# Tuning a helical minibinder against a HEPN domain protein

The target is a HEPN domain-containing protein, or possibly one domain of it, from an unclassified Candidatus Bathyarchaeota archaeon. The site is mostly helical, running from Trp68 and Leu69 past Tyr76 and Phe79 to Ile29 and Leu33, with charged residues around it. All structures and binding effects described here were computed, not measured.

Target sequence: MDKYLNLTQTIEKEVSERAGEAIEERKSIKELLQGKALKALEEARALLDKSVEALLKKDYMELKRNLWLASSNTEYAAFLLAKTLGEKPRITLKNPVKGEGDLDGLLAYSIQNLEEAYFNLKRGGNLEAYKLVKTTRLTLTKLLELLEKKK

Starting binder, 72 residues: SEENREFIRRLVRAQEQFLEVFLELIRDARRRRDDDDDDDDADDDLRESRSFVLRQLRQANRQIAAVAREEQ

Folding the sequences together gives this model.
């Protein structure tokens, strides 16, 4: 009798745990996307730091490669954030070019907007983060265009 | 060169991470469509996710080809 009672309690525990896991999995898809977006922004930020270092060394090949990877991560983050917003939002983006549009300025502008996007996403401001990420990606595209003529 | 191999390695790893998320989005959209056969939003999500992954793969392939040309 005691063996059957223990087995029954064990089975009930496993069923309850599996039900909780299934519910958590369904609730977590949006949380998964937000977590992946945060991580993509962190990766992009680290790549922009490496880009600053490359620019100071005038290592334009390393600069182009780090900017490409940063742009890829920002596009990925934008895709993830779009999925968290539901219906297609109507948005107005900041100008992706600021000042004279030189390498130093555009890189600093990208870093500023990326940091602001990360801050907004941490506070649950997914729409504002999305707008800033899209602006950053466009600025990085301009940077890559400027570098295409340098080898 | 080692710099080119490191870049390709980082690029391939990024594409693998994108694919992993795409597979989870497919699984989620299938669950929503199984619950509602006429869920047009789930169908749109599948098409958008597929289009995104294909664009990323094409862009990655272009970068790999560019690296190969530089080593010639």
């Amino acid at each position: 009798m005691d063996k059957y009672l223990n087995l029954t309690q064990t089975i009930e525990k496993e069923v309850s745990e599996r039900a909780g896991e299934a519910i958590e999995e369904r609730k977590s898809i949006k949380e998964l996307l937000q977590g992946k977006a945060l991580k993509a922004l962190e990766e992009a930020r680290a790549l922009l730091d490496k880009s600053v270092e490359a620019l100071l060394k005038k290592d334009y090949m390393e600069l182009k490669r780090n900017l490409w990877l940063a742009s890829s991560n920002t596009e990925y983050a934008a895709f993830l954030l779009a999925k968290t917003l539901g219906e297609k939002p109507r948005i107005t983006l900041k100008n992706p070019v600021k000042g004279e549009g030189d390498l130093d300025g555009l890189l600093a502008y990208s870093i500023q907007n990326l940091e602001e996007a990360y801050f907004n996403l941490k506070r649950g401001g997914n729409l504002e983060a999305y707008k800033l990420v899209k602006t950053t990606r466009l600025t990085l595209t301009k940077l890559l265009e400027l570098l295409e003529k340098k080898k | 060169s080692e710099e080119n191999r490191e870049f390709i390695r980082r690029l391939v790893r990024a594409q693998e991470q994108f694919l992993e998320v795409f597979l989870e989005l497919i699984r989620d959209a299938r669950r929503r469509r199984d619950d509602d056969d006429d869920d047009d939003d789930a169908d749109d999500d599948l098409r958008e996710s597929r289009s995104f992954v294909l664009r990323q793969l094409r862009q990655a392939n272009r970068q790999i080809a560019a690296v190969a040309r530089e080593e010639q």

The binder lay across the site with two helices. Each variant was built from, and compared with, the best design so far, called the parent.

## The aromatic center and its flanks

The first variant put tryptophan in place of the binder's Phe7, histidine in place of Gln17 and tyrosine in place of Phe52, and it ranked lower. In the parent, Phe7 rested on the target's Arg65 and Leu69, Gln17 grazed its Tyr76, and Phe52 lay against its Glu75, Tyr76 and Phe79. The variant could not be placed reliably, and no single substitution could be blamed.

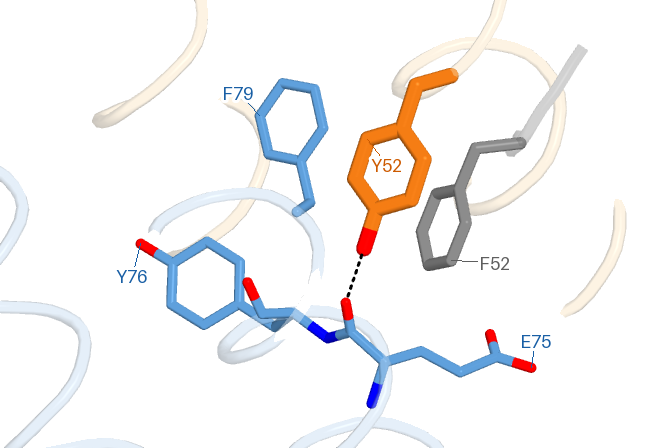
Tyrosine in place of Phe52 by the target's Glu75, Tyr76 and Phe79, with the old side chain gray, the new one orange and target residues blue. Only one of the repeated predictions is pictured each time, with dashes for its possible hydrogen bonds; the description keeps to bonds found in a majority of the models.

Aspartate in place of Glu20, leucine in place of Val21 and glutamate in place of Gln56 gave a large predicted loss. Glu20 had no lasting partner, but Val21 had fitted against the target's Lys36 and Tyr76, and Gln56 had hydrogen-bonded to its Glu75. Crowding at 21 or repulsion between the glutamates could have contributed, though the binding mode was too uncertain to tell.

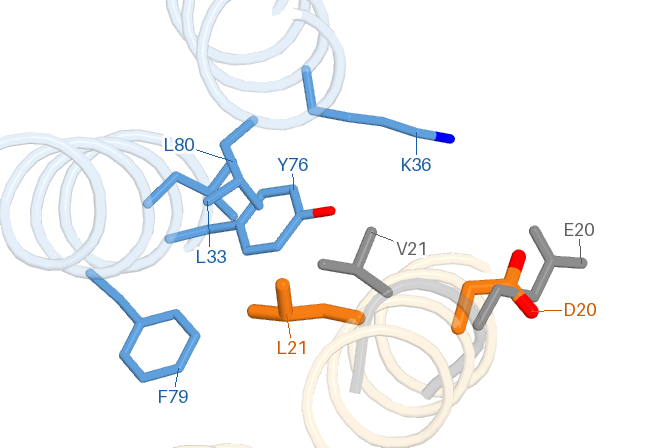
Leucine in place of Val21 and aspartate in place of Glu20, overlaid on the parent's pose with the target's Leu33, Lys36, Tyr76, Phe79 and Leu80.

Aspartate in place of Leu25 was disfavored by the calculation. The leucine had nestled against the target's Leu33 and Phe79, and the variant found no dependable pose. A carboxylate is costly to bury among hydrophobic side chains, which probably mattered here.

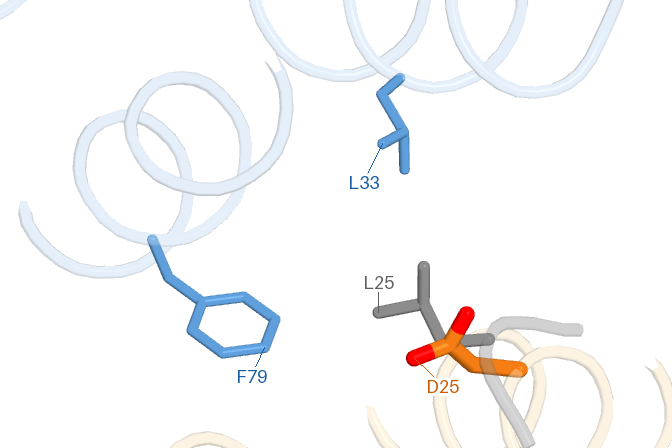
Aspartate in place of Leu25, overlaid on the parent's pose beside the target's Leu33 and Phe79.

Leucine in place of Glu3, glutamine in place of Phe7 and asparagine in place of Glu48 were together expected to hurt. Glu3 had only brushed the target's Arg65, but the other substitutions removed the ring on its Arg65 and Leu69 and the charge paired with its Lys83. Either could have counted, and the variant's placement was unresolved.

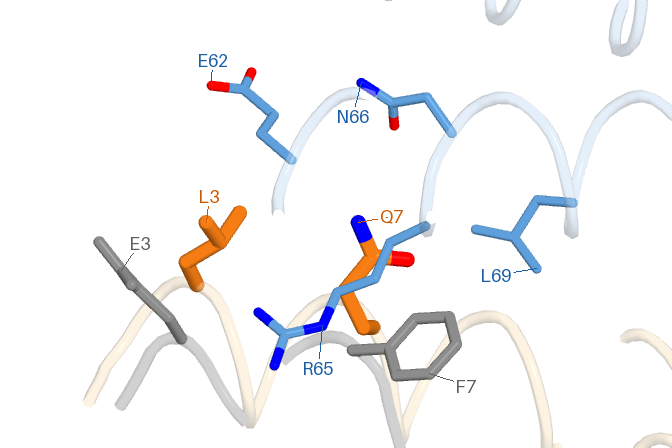
Glutamine in place of Phe7 and leucine in place of Glu3, with the target's Glu62, Arg65, Asn66 and Leu69.

Tyrosine in place of Asp28 ranked lower. The aspartate had sat against the target's Ile29. A ring might seem a natural partner for isoleucine, but no convincing pose emerged, perhaps for lack of room.

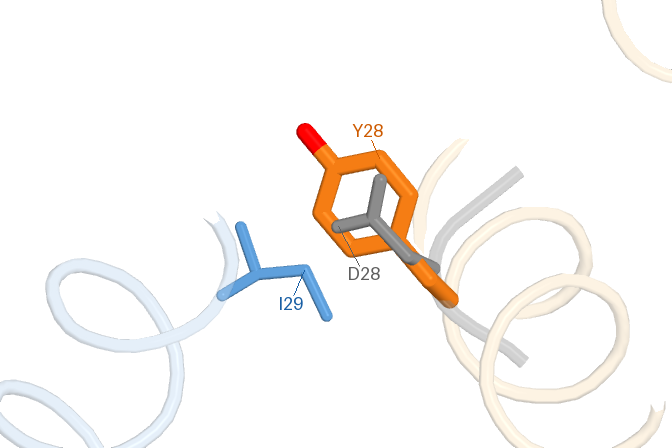
Tyrosine in place of Asp28, overlaid on the parent's pose next to the target's Ile29.

## The binder's loop and the surfaces near it

Glycine in place of Asp36 was strongly favored by the calculation and became the parent. Neither residue at this loop position held a steady target contact, yet the binder shifted. Its Glu48 gained a salt bridge to the target's Lys88, and its Ser49 a hydrogen bond to Lys83. It gave up the salt bridges from Asp45 to the target's Lys83 and from Glu70 to Arg65, along with Phe52's contact with Tyr76. Glycine may have eased the turn, or reduced repulsion in the aspartate-rich loop.

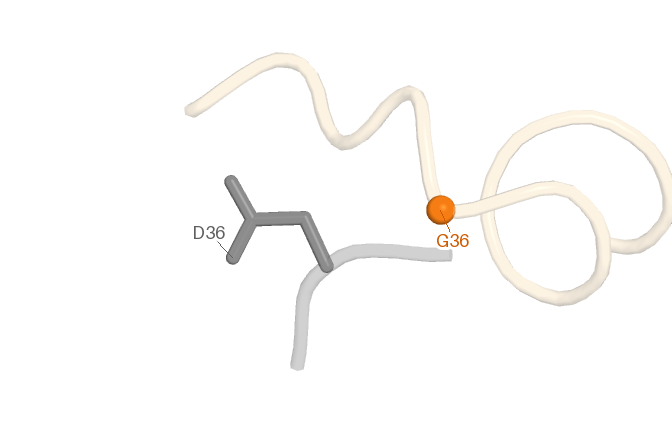
Glycine in place of Asp36, with the old binder overlaid on the new pose and no target residue near enough to draw.

Alanine in place of Leu25 brought a large predicted loss. In the shifted parent the leucine touched the target's Ile29, whereas the variant had no reliable placement. Taken with the aspartate result, this suggested that the position needed hydrophobic bulk.

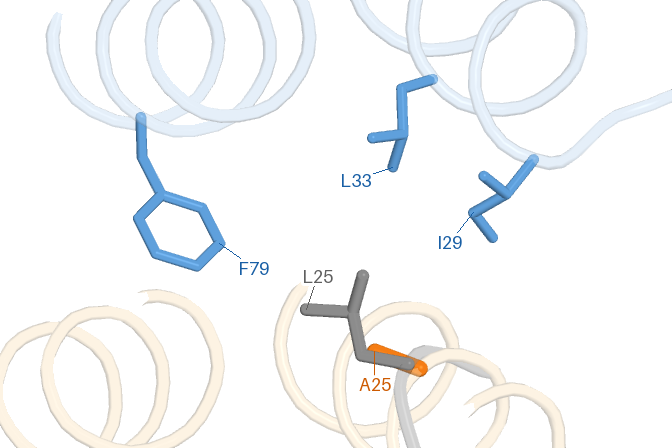
Alanine in place of Leu25, overlaid on the parent's pose with the target's Ile29, Leu33 and Phe79.

Lysine in place of Arg30 left the ranking about level and was not kept. The arginine had no steady partner, while the lysine hydrogen-bonded to the backbone of the target's Gly20. An exposed bond like this competes with water and may be worth little.

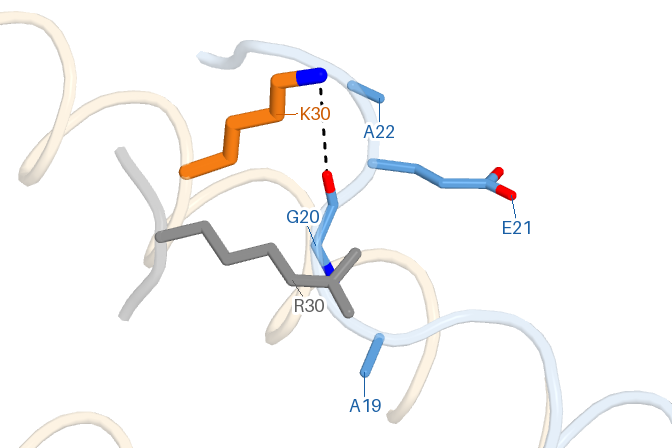
Lysine in place of Arg30 near the target's Ala19, Gly20, Glu21 and Ala22.

Tryptophan in place of Glu24 ranked far lower. Glutamate had formed a salt bridge with the target's Arg26 while lying against its Leu32. The variant's pose was uncertain, but a bulky neutral ring could not have supplied that charge pairing.

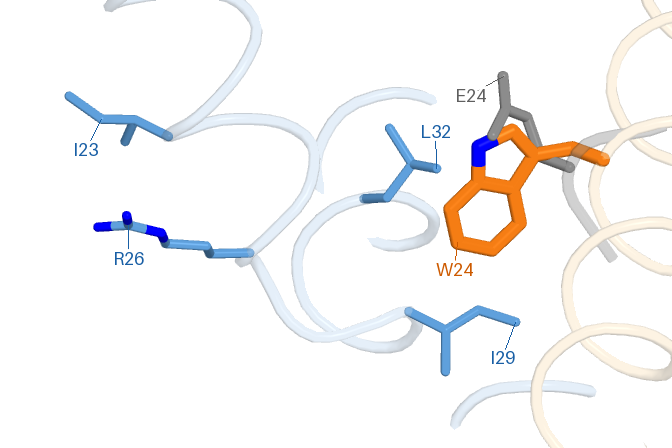
Tryptophan in place of Glu24 among the target's Ile23, Arg26, Ile29 and Leu32.

Aspartate in place of Glu48 was expected to hurt. Glutamate had reached the target's Lys83 and Lys88, but aspartate reached only Lys88. The binder also moved, parting its Phe7 from the target's Trp68 and its Arg10 from Glu43. With the charge unchanged, the shorter reach was the likely problem.

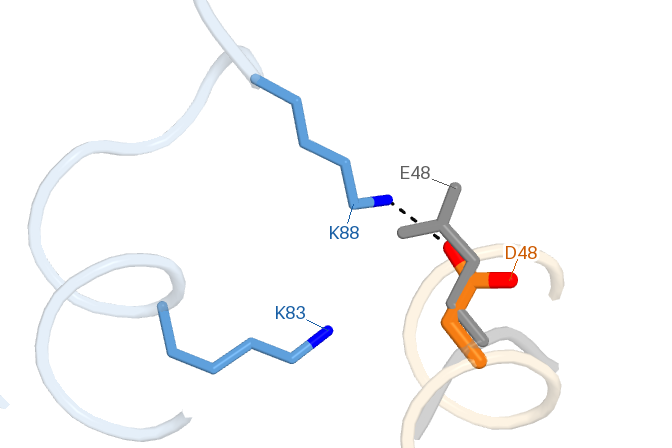
Aspartate in place of Glu48 with the target's Lys83 and Lys88.

Tyrosine in place of Arg31 was heavily disfavored by the calculation. The arginine had sat near the like-charged Arg26 of the target, and the tyrosine made no steady contact. The binder's Phe7 left the target's Trp68, while its Gln17 gained a backbone hydrogen bond with Tyr76 and its Glu70 a salt bridge with Arg65. These contacts did not explain so large a drop.

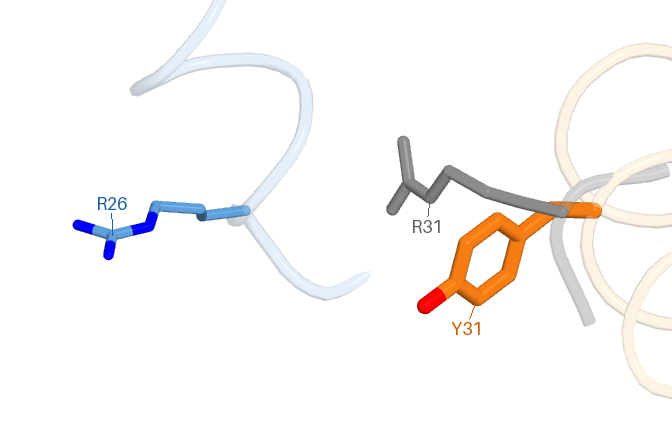
Tyrosine in place of Arg31 beside the target's Arg26.

Arginine in place of Leu23 produced a large predicted loss. Leucine had covered the target's Val15, whereas arginine paired with its Glu14 but also approached its Arg18. The salt bridge apparently could not make up for lost hydrophobic contact and a neighboring positive charge.

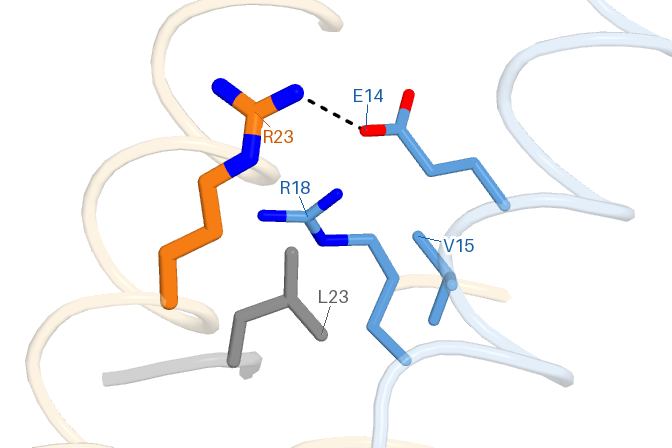
Arginine in place of Leu23 with the target's Glu14, Val15 and Arg18.

## Along the target helix bearing Trp68 and Glu75

Glutamine in place of Glu3, phenylalanine in place of Leu11 and tryptophan in place of Glu20 ranked much lower. Leu11 had leaned on the target's Leu69, Glu3 had skimmed its Glu62 and Arg65, and Glu20 had no fixed partner. The larger rings may have crowded the interface, but without a trustworthy pose the cause stayed open.

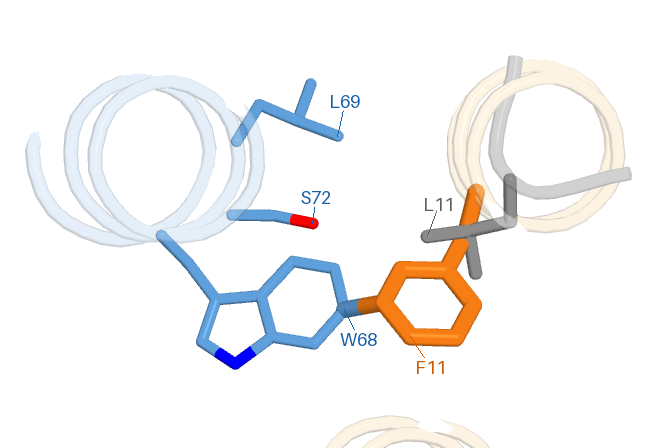
Phenylalanine in place of Leu11 by the target's Trp68, Leu69 and Ser72.

Lysine in place of Gln56 gave a predicted gain and was carried forward. Where glutamine had hydrogen-bonded to the target's Glu75, lysine lay against it, formed a salt bridge with it and hydrogen-bonded to the target's Ser72. As the binder shifted, its Arg55 also paired with Glu75, Asp45 regained the target's Lys83, and Phe52 regained Tyr76. Its Phe7 left the target's Trp68, and its Val21 left Leu80. Charge complementarity was the likely benefit, consistent with the earlier loss in the variant carrying glutamate here.

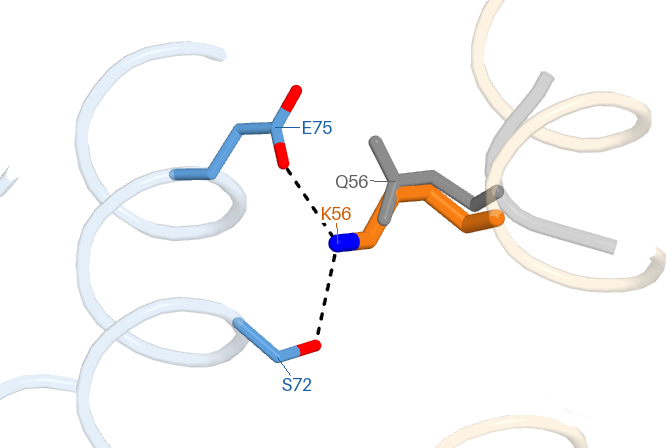
Lysine in place of Gln56 with the target's Ser72 and Glu75.

Tryptophan in place of Phe7, leucine in place of Phe18 and isoleucine in place of Ala42 ranked higher, and all three entered the parent. Trp7 kept the target's Arg65 and Leu69 and added Trp68, Leu18 stayed on the target's Tyr76, and position 42 remained out of steady contact. The binder's Leu23 picked up the target's Val15, while its Asp45 lost the salt bridge to Lys83. The broader ring plausibly helped, but it was not isolated here and had also appeared in the lower-ranked first variant.

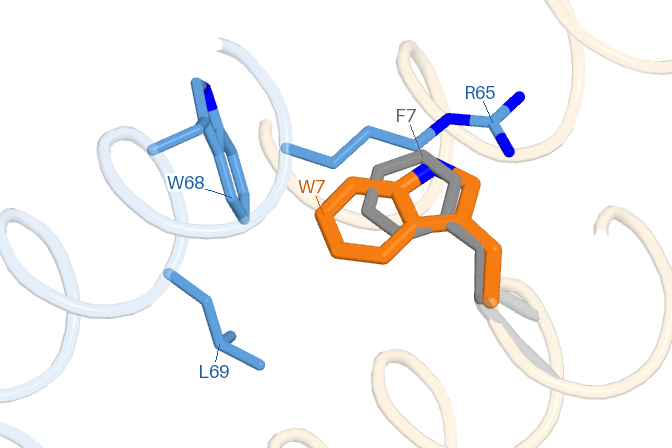
Tryptophan in place of Phe7 by the target's Arg65, Trp68 and Leu69, with the old binder overlaid on the new pose.

Lysine in place of Arg10, phenylalanine in place of Glu20 and alanine in place of Leu25 were expected to hurt badly. The binder took a different pose. Lys10 stayed on the target's Leu69 and near its like-charged Lys50, but lacked arginine's hydrogen bond to Asn66. Phe20 met the target's Phe79, giving up the salt bridges that Glu20 had by then formed with Arg18 and Lys36. Ala25 lost the target's Leu33 and Phe79, making it a suspect given its earlier result alone.

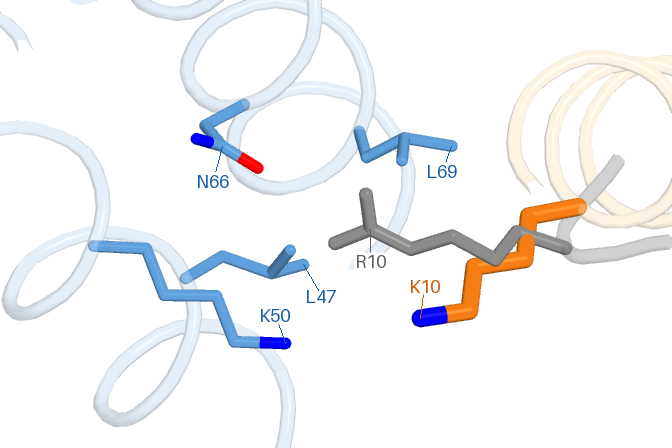
Lysine in place of Arg10 with the target's Leu47, Lys50, Asn66 and Leu69.

Aspartate in place of Trp7 was disfavored by the calculation. It kept the target's Arg65 and added a salt bridge to it, but no longer covered Trp68 or Leu69. The binder's Arg10 traded the target's Asn66 and Leu69 for Glu43, its Leu11 moved from Trp68 to Leu69, and its Glu3 neared the like-charged Glu62. Aromatic coverage seemed to be worth more here than a charge pair.

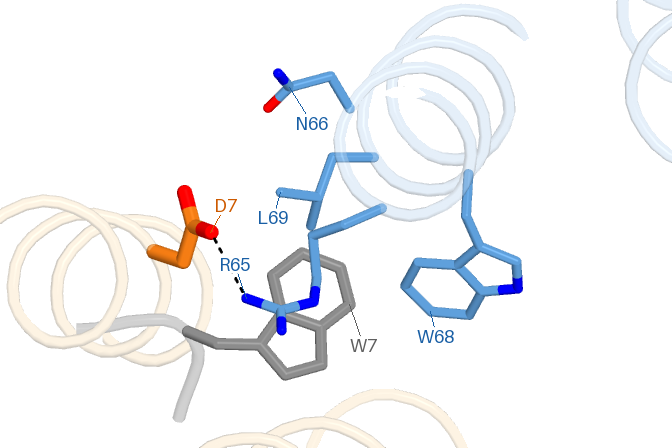
Aspartate in place of Trp7 with the target's Arg65, Asn66, Trp68 and Leu69.

## The edge facing the target's N-terminal helix

Isoleucine in place of Phe22 was roughly neutral in the calculation, so the parent stayed. Neither side chain engaged the target steadily, which may explain the tolerance, although the binder's Leu23 slipped off the target's Val15.

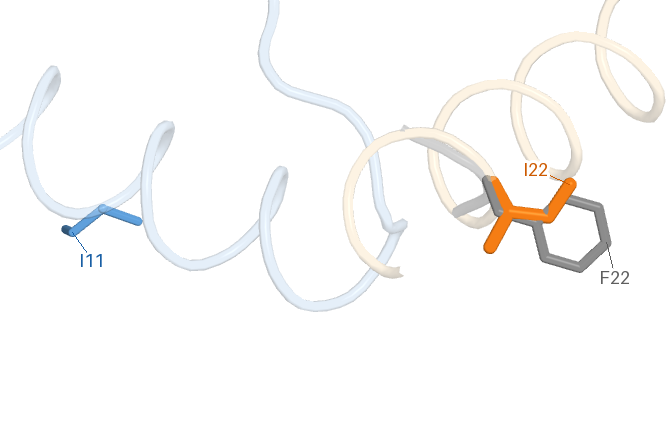
Isoleucine in place of Phe22 near the target's Ile11.

Glutamate in place of Arg27 made no clear difference to the ranking and was not adopted. It removed a positive charge near the target's Arg18 but found no steady partner, and the binder's Leu23 again lost the target's Val15. Any relief from repulsion may have been small or offset.

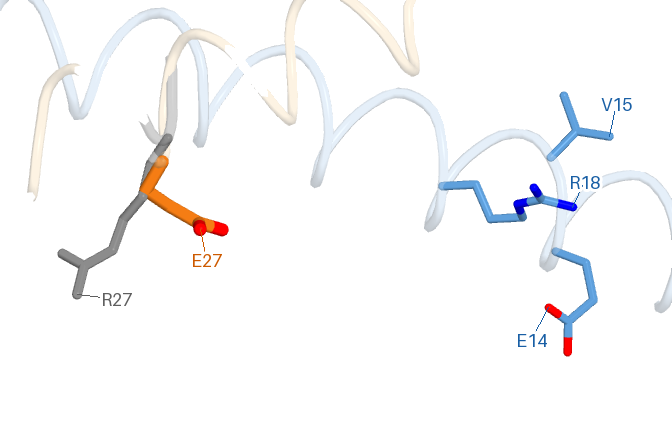
Glutamate in place of Arg27 with the target's Glu14, Val15 and Arg18.

## The resulting interface

The best design carried Trp7, Leu18, Gly36, Ile42 and Lys56. It ranked far above the start, and its interface was predicted with confidence.

Final sequence: SEENREWIRRLVRAQEQLLEVFLELIRDARRRRDDGDDDDDIDDDLRESRSFVLRKLRQANRQIAAVAREEQ

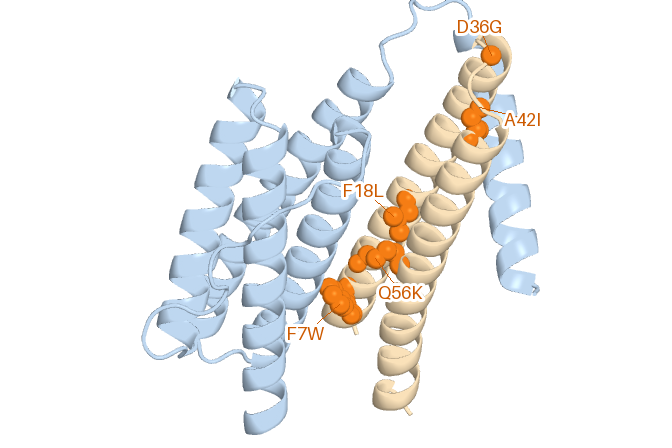
The final complex, with the target pale blue, the binder pale orange and side chains that differ from the start as orange spheres.

The predictions favored a hydrophobic strip on the binder: an aromatic ring at 7 over the target's Arg65, Trp68 and Leu69, leucine at 25 against Leu33 and Phe79, and leucine at 23 against Ile11 and Val15. The binder's Leu11 on the target's Trp68, and its Leu18, Val21 and Phe52 around Tyr76, completed the strip, though none was varied alone.

Around that strip, the calculation preferred lysine at 56 for the target's Glu75, glutamate at 24 near its arginines, and glutamate over aspartate at 48. Glu20 also paired with the target's Arg18 and Lys36, and glycine at 36 was favored without a steady contact of its own. The predictions argued against shrinking Leu25, placing large rings at 24, 28 or 31, and trading hydrophobic contact at 7, 23 or 25 for a charge, even when that charge found a salt bridge.